The binder covers a mostly helical surface on an anti-anti-sigma factor from Bacillaceae, where leucines, valines and prolines lie among charged side chains. All the structures and binding outcomes here come from computation, and none has been measured.

Target sequence, possibly one domain of the protein: MNKISIVAKYLTDNSELLAIKIVDDILQRLEIELPKEELTYYNGVYKEFIEFLAESITLNENKVPHGFIEMSKKNGERQAALKGRISSMIGRYPAIRLGFIEQITKISTEHGLSTEDTVTLNKTVSYMLDVSVTETILAFERQTDNLLDEREREINEKQRAINELSAPIVPIQDGIAILPLIGSVDSERVEHILNKVLPDIPRLKVEYLIIDFSGIVTINTDVARHLFRVYDVLRLLGINVLFTGIRPDLATKAISGGIDFSSIKTFANVKQAIENIK

Starting binder, a 65-residue minibinder: SRRRRRRRRMTKKERKLEERLPRLYKEAFKAASKQIKKNGENSEEFDEKLEKLRKEVKEVKRKLQ

Structure prediction before any mutation:
């Protein structure tokens, strides 16, 4: 049995005690203390690390056992779930590396390993630590991607609910109705108005439609242009369209979008628009 | 009574014509929605479709008078 096989057996047989010793050394280098639950967890992680190291050094290649990769993924996912900073997790690795190098060199010397074998053993340790760093980074990236997807889905659900709660066309007198625009109007809101709101016009027997802009918080130039295209369609279908509540800043954006207000009946408020119809 | 006179006296034929209007309006607004999504591409096709729908709406309204 060669000296490397003897060291591999020593690592396996003493993995629990060596893990405790290495974790203690790492904590001293970092000048931190851990709760018992965390200390027990890391003693277990580094016990397994040492056992995989023993398995890896009996292989003739720079390869790690598949079980180590799975352990590294699980530990990385645990670290990401604790909502710590990735920089804090990665920042511990210099101390971890030094602790392992010191202990492995001591074991190599005690078992009479050559300088070449000691370097090979420490290269294996360093490679395994790099795998652990990589899997930790990947776990944080997956968590971030999942969070972004959840946020996008939540935004879409809220926008859909806003569209469903948007005021329908509001009849106020025979042949007269109001379409109030409240809040922010984006392209999805305009599409909803076109496909779900305006088709009710014939059922409601609307002859005059007042589009009231007084409740608008924001609108961009492209959306303003699309709303005025809606005006053109309504006019061509025989609906008399009146605009109310257009503020100067909205009028400026509409002009920048190529809208000609000279042909459009506009009023300060709904009351004035109704008075003009009569 | 008097307030319901027109609705109650619509013929079956007039009721079917009135039911066409929502479909025509919906088709016009759907065409407008497609035009907006294309940023104005195919505007000649859109104009032709809208003019056809305008004529159909005008004819239905005339028959309901």
């Amino acid at each position: 049995m060669n000296k490397i096989s003897i060291v591999a057996k020593y690592l396996t047989d003493n993995s629990e005690l060596l893990a405790i010793k290495i974790v203690d050394d790492i904590l001293q280098r970092l000048e931190i203390e851990l709760p018992k639950e965390e200390l027990t967890y890391y003693n277990g992680v580094y016990k397994e690390f040492i056992e995989f190291l023993a398995e890896s050094i009996t292989l003739n290649e720079n390869k790690v056992p598949h079980g180590f990769i799975e352990m590294s993924k699980k530990n990385g996912e645990r670290q990401a779930a604790l909502k710590g900073r990735i920089s804090s997790m990665i920042g511990r690795y210099p101390a971890i590396r030094l602790g392992f190098i010191e202990q492995i060199t001591k074991i190599s010397t005690e078992h009479g390993l050559s300088t070449e074998d000691t370097v090979t053993l420490n290269k294996t340790v360093s490679y395994m630590l790099d795998v652990s760093v990589t899997e930790t980074i990947l776990a944080f990236e997956r968590q971030t991607d999942n969070l972004l997807d959840e946020r996008e889905r939540e935004i879409n659900e809220k926008q859909r609910a806003i569209n469903e709660l948007s005021a329908p066309i509001v009849p106020i007198q025979d042949g007269i109705a109001i379409l109030p625009l409240i809040g922010s109007v984006d392209s999805e809101r305009v599409e909803h108005i076109l496909n779900k709101v305006l088709p009710d016009i014939p059922r409601l027997k609307v002859e005059y439609l007042i589009i009231d802009f007084s409740g608008i918080v924001t609108i961009n130039t492209d959306v303003a242009r699309h709303l005025f295209r809606v005006y053109d369609v309504l006019r061509l279908l025989g609906i008399n369209v009146l605009f109310t509540g257009i503020r100067p800043d909205l009028a400026t954006k509409a002009i920048s979008g190529g809208i000609d207000f000279s042909s459009i009946k506009t009023f300060a408020n709904v009351k004035q628009a109704i008075e003009n119809i009569k | 009574s008097r307030r319901r006179r027109r609705r109650r006296r619509m013929t079956k034929k007039e009721r079917k014509l009135e039911e066409r209007l929502p479909r025509l309006y919906k088709e016009a607004f759907k065409a407008a929605s497609k035009q907006i999504k294309k940023n104005g591409e195919n505007s000649e096709e859109f104009d032709e479709k809208l003019e056809k729908l305008r004529k159909e709406v005008k004819e239905v309204k005339r028959k309901l008078q």

The binder has two helices joined by a loop. Each mutant is built on and compared with the template, meaning the best design so far. The starting design is the first template, and the model cannot place it reliably on the target.

### Mutant 1: positions 25, 29, 57 and 61

The substitutions are tyrosine 25 to tryptophan and phenylalanine 29 to asparagine in the first helix, with valine 57 to leucine and lysine 61 to leucine in the second. None of the old residues has dependable contacts to describe.

The set is predicted to be deleterious and is dropped. This mutant also lacks a reliable placement, so contacts offer no explanation.

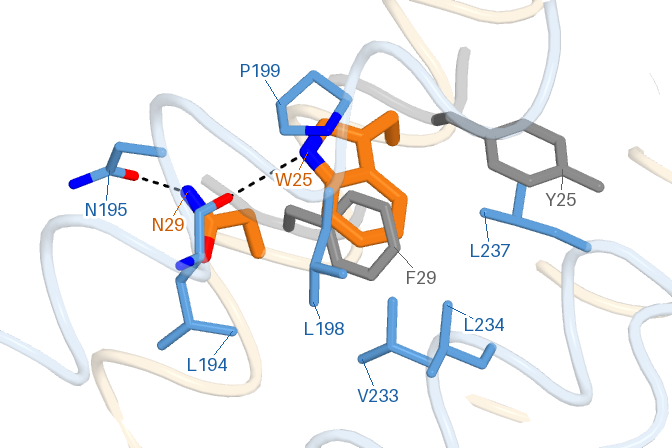
Tyrosine 25 to tryptophan and phenylalanine 29 to asparagine near target Leu194, Leu198 and Leu237, with old side chains gray, new ones orange and target residues blue. Here and below, any dashes link polar atoms that lie close in one sampled model; the description keeps to bonds found in a majority of the models.

### Mutant 2: position 22

Next comes proline 22 to isoleucine, in the first helix of the still unplaced binder.

Predicted affinity increases, and this becomes the template. The binder now has a defined position, with Ile22 against the target's Pro202 and Arg203. Proline lacks the backbone NH needed for helical hydrogen bonding, so removing it may steady the helix.

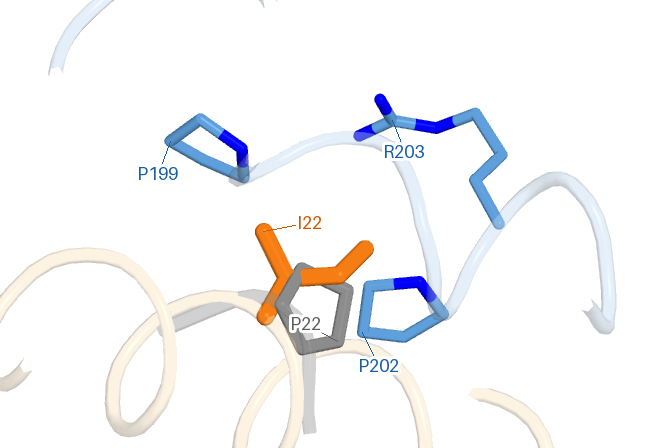
Proline 22 to isoleucine, with target Pro199, Pro202 and Arg203.

### Mutant 3: position 2

The substitution is arginine 2 to tryptophan, in the N-terminal tail, where arginine makes no lasting contact with the target.

It is predicted to be neutral, and the template stays. Tryptophan finds no steady partner either, which probably explains why it matters so little.

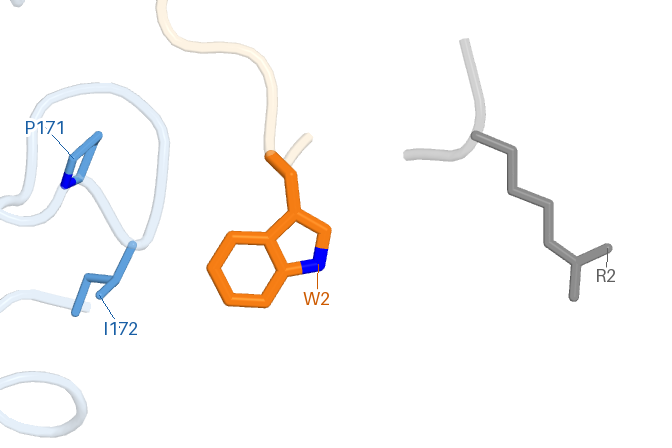
Arginine 2 to tryptophan near target Pro171 and Ile172, with the old binder overlaid on the new placement.

### Mutant 4: position 22

Here we change isoleucine 22 to glutamate. The isoleucine rests on the target's Pro202 and Arg203.

Glutamate comes out ahead in the prediction and is carried forward. It keeps the Pro202 contact, and binder Ala32 now meets target Leu194. A negative charge might suit the neighborhood of Arg203, but no salt bridge appears, so slightly better seating of the helix is an equally plausible reason.

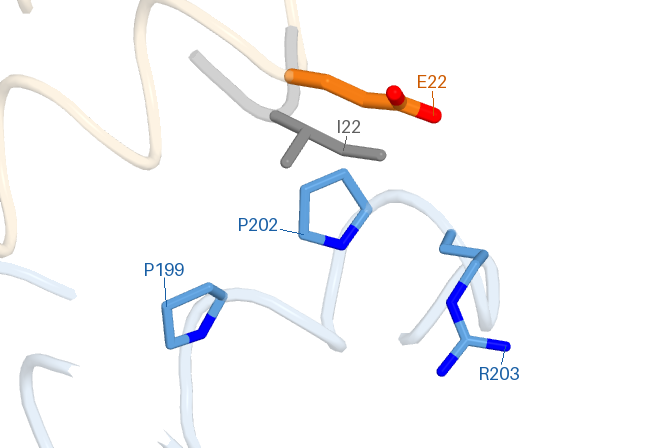
Isoleucine 22 to glutamate, with target Pro199, Pro202 and Arg203.

### Mutant 5: positions 26, 35, 46 and 61

This mutant combines lysine 26 to tyrosine, glutamine 35 to glutamate, phenylalanine 46 to glutamate and lysine 61 to serine. Lys26 lies against target Pro199, Gln35 grazes Arg229, Phe46 leans on that same arginine, and Lys61 hydrogen bonds to the backbone of Leu237.

Predicted affinity decreases sharply, so the template is retained. The binder no longer docks reliably. Two new acids near Arg229 might look attractive, but the set also removes an aromatic contact and the lysine, and the blame cannot be divided.

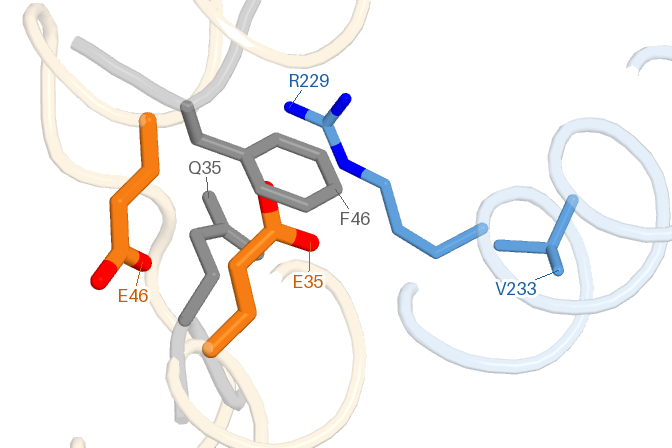
Glutamine 35 to glutamate and phenylalanine 46 to glutamate, with target Arg229 and Val233.

### Mutant 6: position 57

The single change is valine 57 to phenylalanine. In the second helix, this valine nestles against the target's Leu237.

The mutant underperforms badly in silico and is discarded. No dependable complex remains. A site that accommodates valine may simply lack room for an aromatic ring.

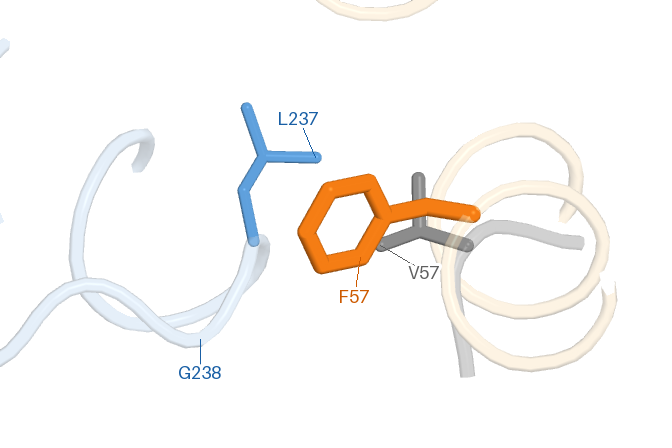
Valine 57 to phenylalanine, with target Leu237 and Gly238.

### Mutant 7: positions 22, 43 and 57

The substitutions are glutamate 22 to tryptophan, serine 43 to glutamine and valine 57 to serine. Glu22 touches target Pro202 and Val57 touches Leu237, while Ser43, in the loop, has no consistent partner.

Together they are predicted to be strongly deleterious, and none is kept. The model loses track of where the binder sits. Bulk at 22 or lost hydrophobic packing at 57 could be responsible, though neither is isolated here.

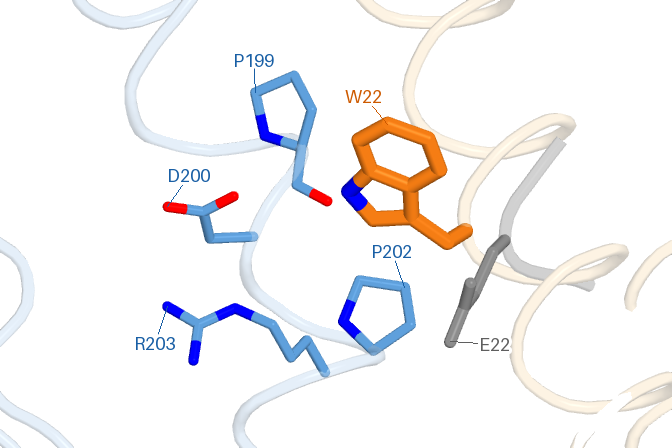
Glutamate 22 to tryptophan, with target Pro199, Asp200, Pro202 and Arg203.

### Mutant 8: position 36

Now we try isoleucine 36 to leucine, late in the first helix, where isoleucine contacts the target's His226.

Leucine comes out behind in the prediction, so Ile36 stays. The new side chain reaches both His226 and Arg229, but binder Glu22 ends up close to the like-charged target Asp200. The different branching may nudge the helix into a less favorable position.

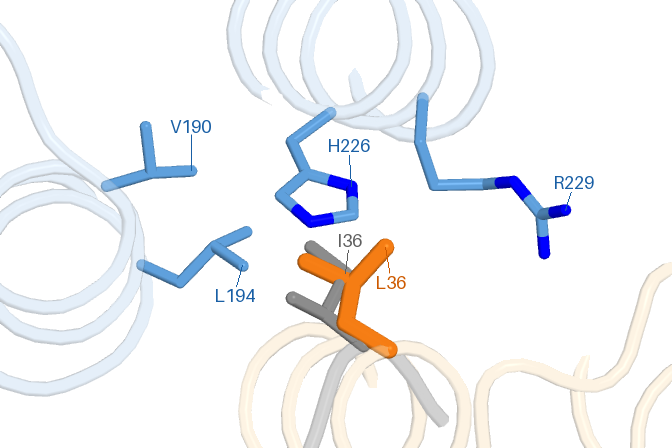
Isoleucine 36 to leucine, with target Val190, Leu194, His226 and Arg229.

### Mutant 9: position 61

The substitution is lysine 61 to aspartate. This second-helix lysine donates a hydrogen bond to the backbone of target Leu237.

Predicted affinity decreases steeply, and the template stands. The binder's placement becomes uncertain. Aspartate is short, negative and unable to donate to a backbone carbonyl, so losing that bond is a likely cause. The serine in mutant 5 might also have been too short to make it.

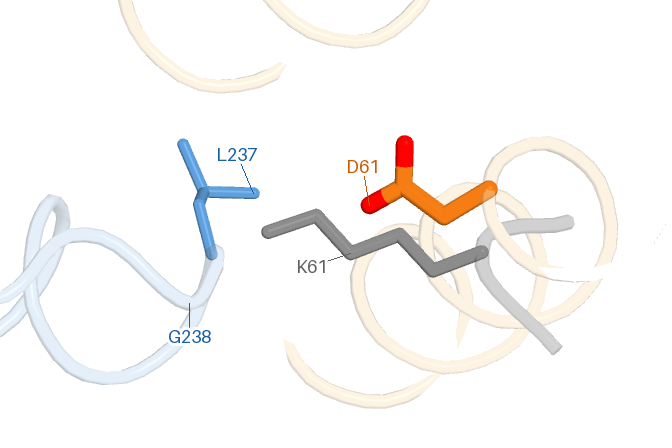
Lysine 61 to aspartate, with target Leu237 and Gly238.

### Mutant 10: position 22

This mutant changes glutamate 22 to tyrosine, replacing a side chain that sits on the target's Pro202.

It underperforms in silico and is set aside. Tyr22 touches Pro199, Asp200 and Arg203 instead, while binder Ala32 loses Leu194 and binder Ser33 loses its hydrogen bond to Asn195. The ring seems to gain local contacts by displacing the rest of the helix, which would also fit the tryptophan in mutant 7.

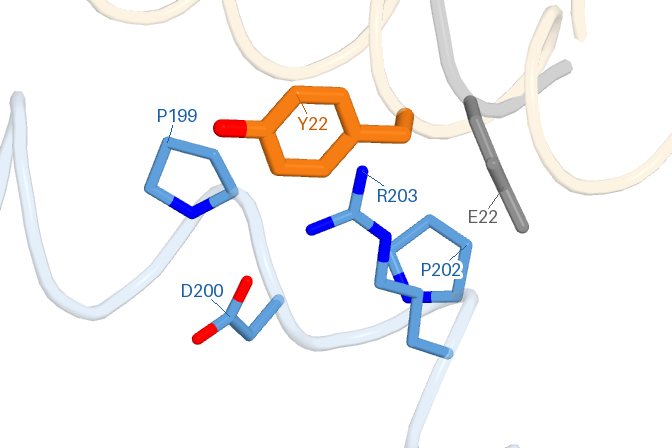
Glutamate 22 to tyrosine, with target Pro199, Asp200, Pro202 and Arg203.

### Mutant 11: position 46

Next is phenylalanine 46 to tyrosine, near the start of the second helix. The phenylalanine ring lies against target Arg229.

The added hydroxyl is predicted to be beneficial, giving a new template. Tyr46 only brushes Val233, but the backbone of binder Gly40 now hydrogen bonds to Arg229. The gain may therefore be indirect, with the arginine becoming available to the loop.

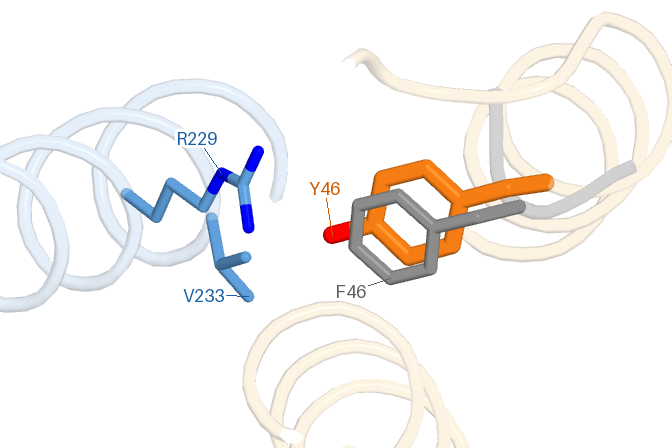
Phenylalanine 46 to tyrosine, with target Arg229 and Val233.

### Mutant 12: positions 2, 18, 22 and 25

The substitutions are arginine 2 to lysine, glutamate 18 to aspartate, glutamate 22 to arginine and tyrosine 25 to alanine. Arg2 has no steady partner, Glu18 forms a salt bridge with target Lys205, and Glu22 touches Pro202. Tyr25 contacts Ile201, Pro202, Leu237 and Ile239, and hydrogen bonds to the Leu237 backbone.

The combination comes out far behind in the prediction and is not adopted. It has no reliable binding position. Stripping Tyr25 to a methyl group is an obvious suspect, but a shorter acid at 18 or a positive charge near target Arg203 could contribute.

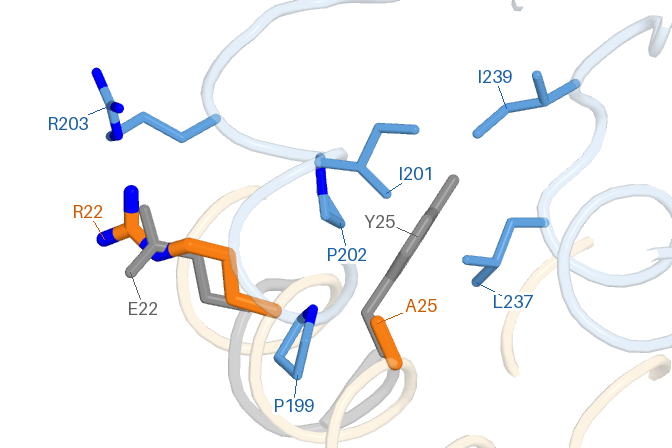
Tyrosine 25 to alanine and glutamate 22 to arginine, with target Ile201, Pro202, Arg203, Leu237 and Ile239.

### Mutant 13: positions 21, 28 and 50

Here we combine leucine 21 to phenylalanine, alanine 28 to methionine and leucine 50 to methionine. The old residues contact target Pro202, Leu237 and Leu236, respectively.

Predicted affinity decreases greatly, leaving the template unchanged. The model cannot settle on a complex. All three replacements are larger or longer, so crowding is plausible, although no single one can be blamed.

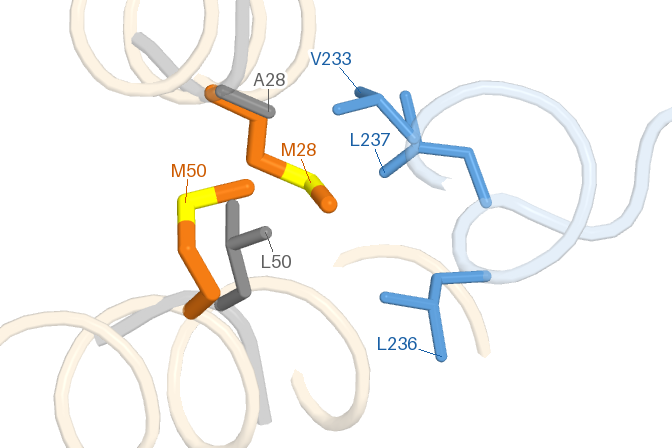
Alanine 28 to methionine and leucine 50 to methionine near target Val233, Leu236 and Leu237, with the mutant overlaid on the template's placement.

### Mutant 14: positions 33, 34 and 53

The substitutions are serine 33 to alanine, lysine 34 to aspartate and leucine 53 to isoleucine. Ser33 hydrogen bonds to target Asn195, while the other two make no lasting target contact.

This mutant outperforms the template in silico and replaces it. Ala33 rests on Leu194, Ile53 lightly touches Leu237, and Asp34 still has no partner. Binder Ala32 also gains Arg229, and Ile36 gains Val190 and Glu191. Closer packing of the first helix may outweigh the lost hydrogen bond, but the credit belongs to the set.

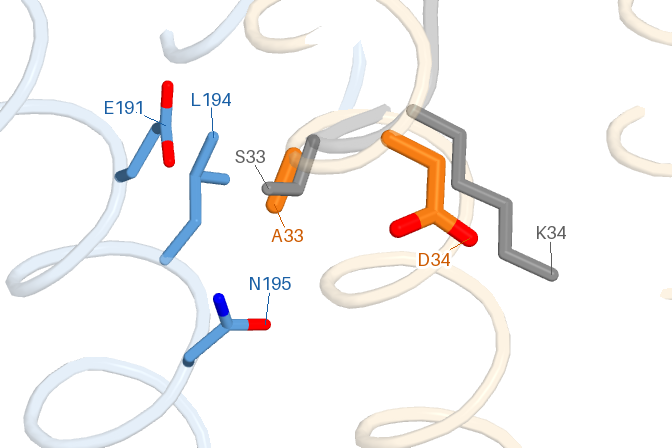
Serine 33 to alanine and lysine 34 to aspartate, with target Glu191, Leu194 and Asn195.

### Mutant 15: positions 2, 25, 35 and 42

This mutant combines arginine 2 to tryptophan, tyrosine 25 to methionine, glutamine 35 to leucine and asparagine 42 to proline. Arg2 has no steady contact, and Tyr25 spans target Ile201, Pro202, Leu237 and Ile239, with its backbone hydrogen bond to Leu237. Gln35 leans on Arg229, and Asn42 hydrogen bonds to it.

Predicted affinity increases, and all four are kept. Met25 retains only Pro202 and Leu237, while Trp2 finds no partner. Leu35 and Pro42 flank Arg229, which gains a salt bridge from binder Glu41, although Ala32 loses Arg229 and Ile36 loses Val190. Proline may shape the loop to present Glu41, but no substitution's benefit is isolated.

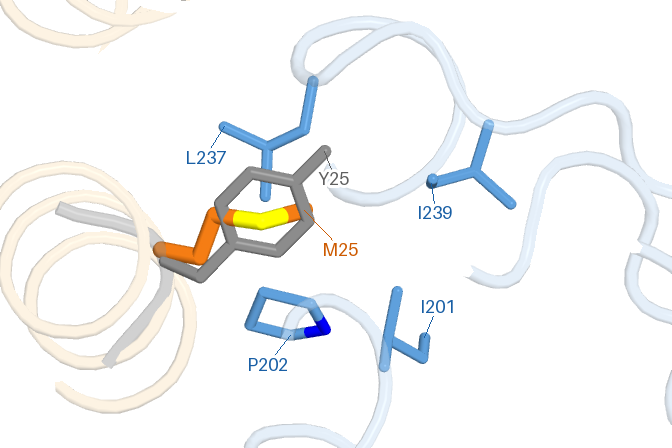
Tyrosine 25 to methionine, with target Ile201, Pro202, Leu237 and Ile239.

Mutant 15 is the best design overall, with a confidently modelled interface and far better predicted binding than the start.

Final sequence: SWRRRRRRRMTKKERKLEERLERLMKEAFKAAADLIKKNGEPSEEYDEKLEKIRKEVKEVKRKLQ

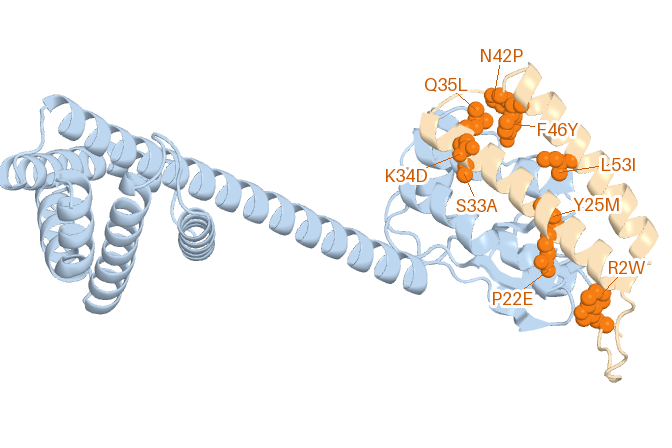
The final complex, with the target pale blue, the binder pale orange and side chains that differ from the start as orange spheres.

The predictions favor a hydrophobic center on the binder's first helix. Phe29 contacts target Leu194, Leu198, Pro199, Val233, Leu234 and Leu237, with small alanines at 28, 32 and 33 around it and isoleucine preferred to leucine at 36. Leu21, Glu22 and Met25 cover target Pro202. Position 22 does best with glutamate, while 25 accepts tyrosine or methionine. On the second helix, the favored design has Tyr46, Leu50 against target Leu236, a compact valine at 57, and Lys61 reaching the Leu237 backbone.

At the edges, the modelled interface pairs acids with the target's basic residues: Glu18 with Lys205, and Glu41 with Arg225 and Arg229, the latter also flanked by binder Leu35 and Pro42. The predictions argue against proline or an aromatic ring at 22, phenylalanine at 57 and aspartate at 61. Less certainly, they also disfavor alanine at 25 and enlarging 21, 28 and 50 together.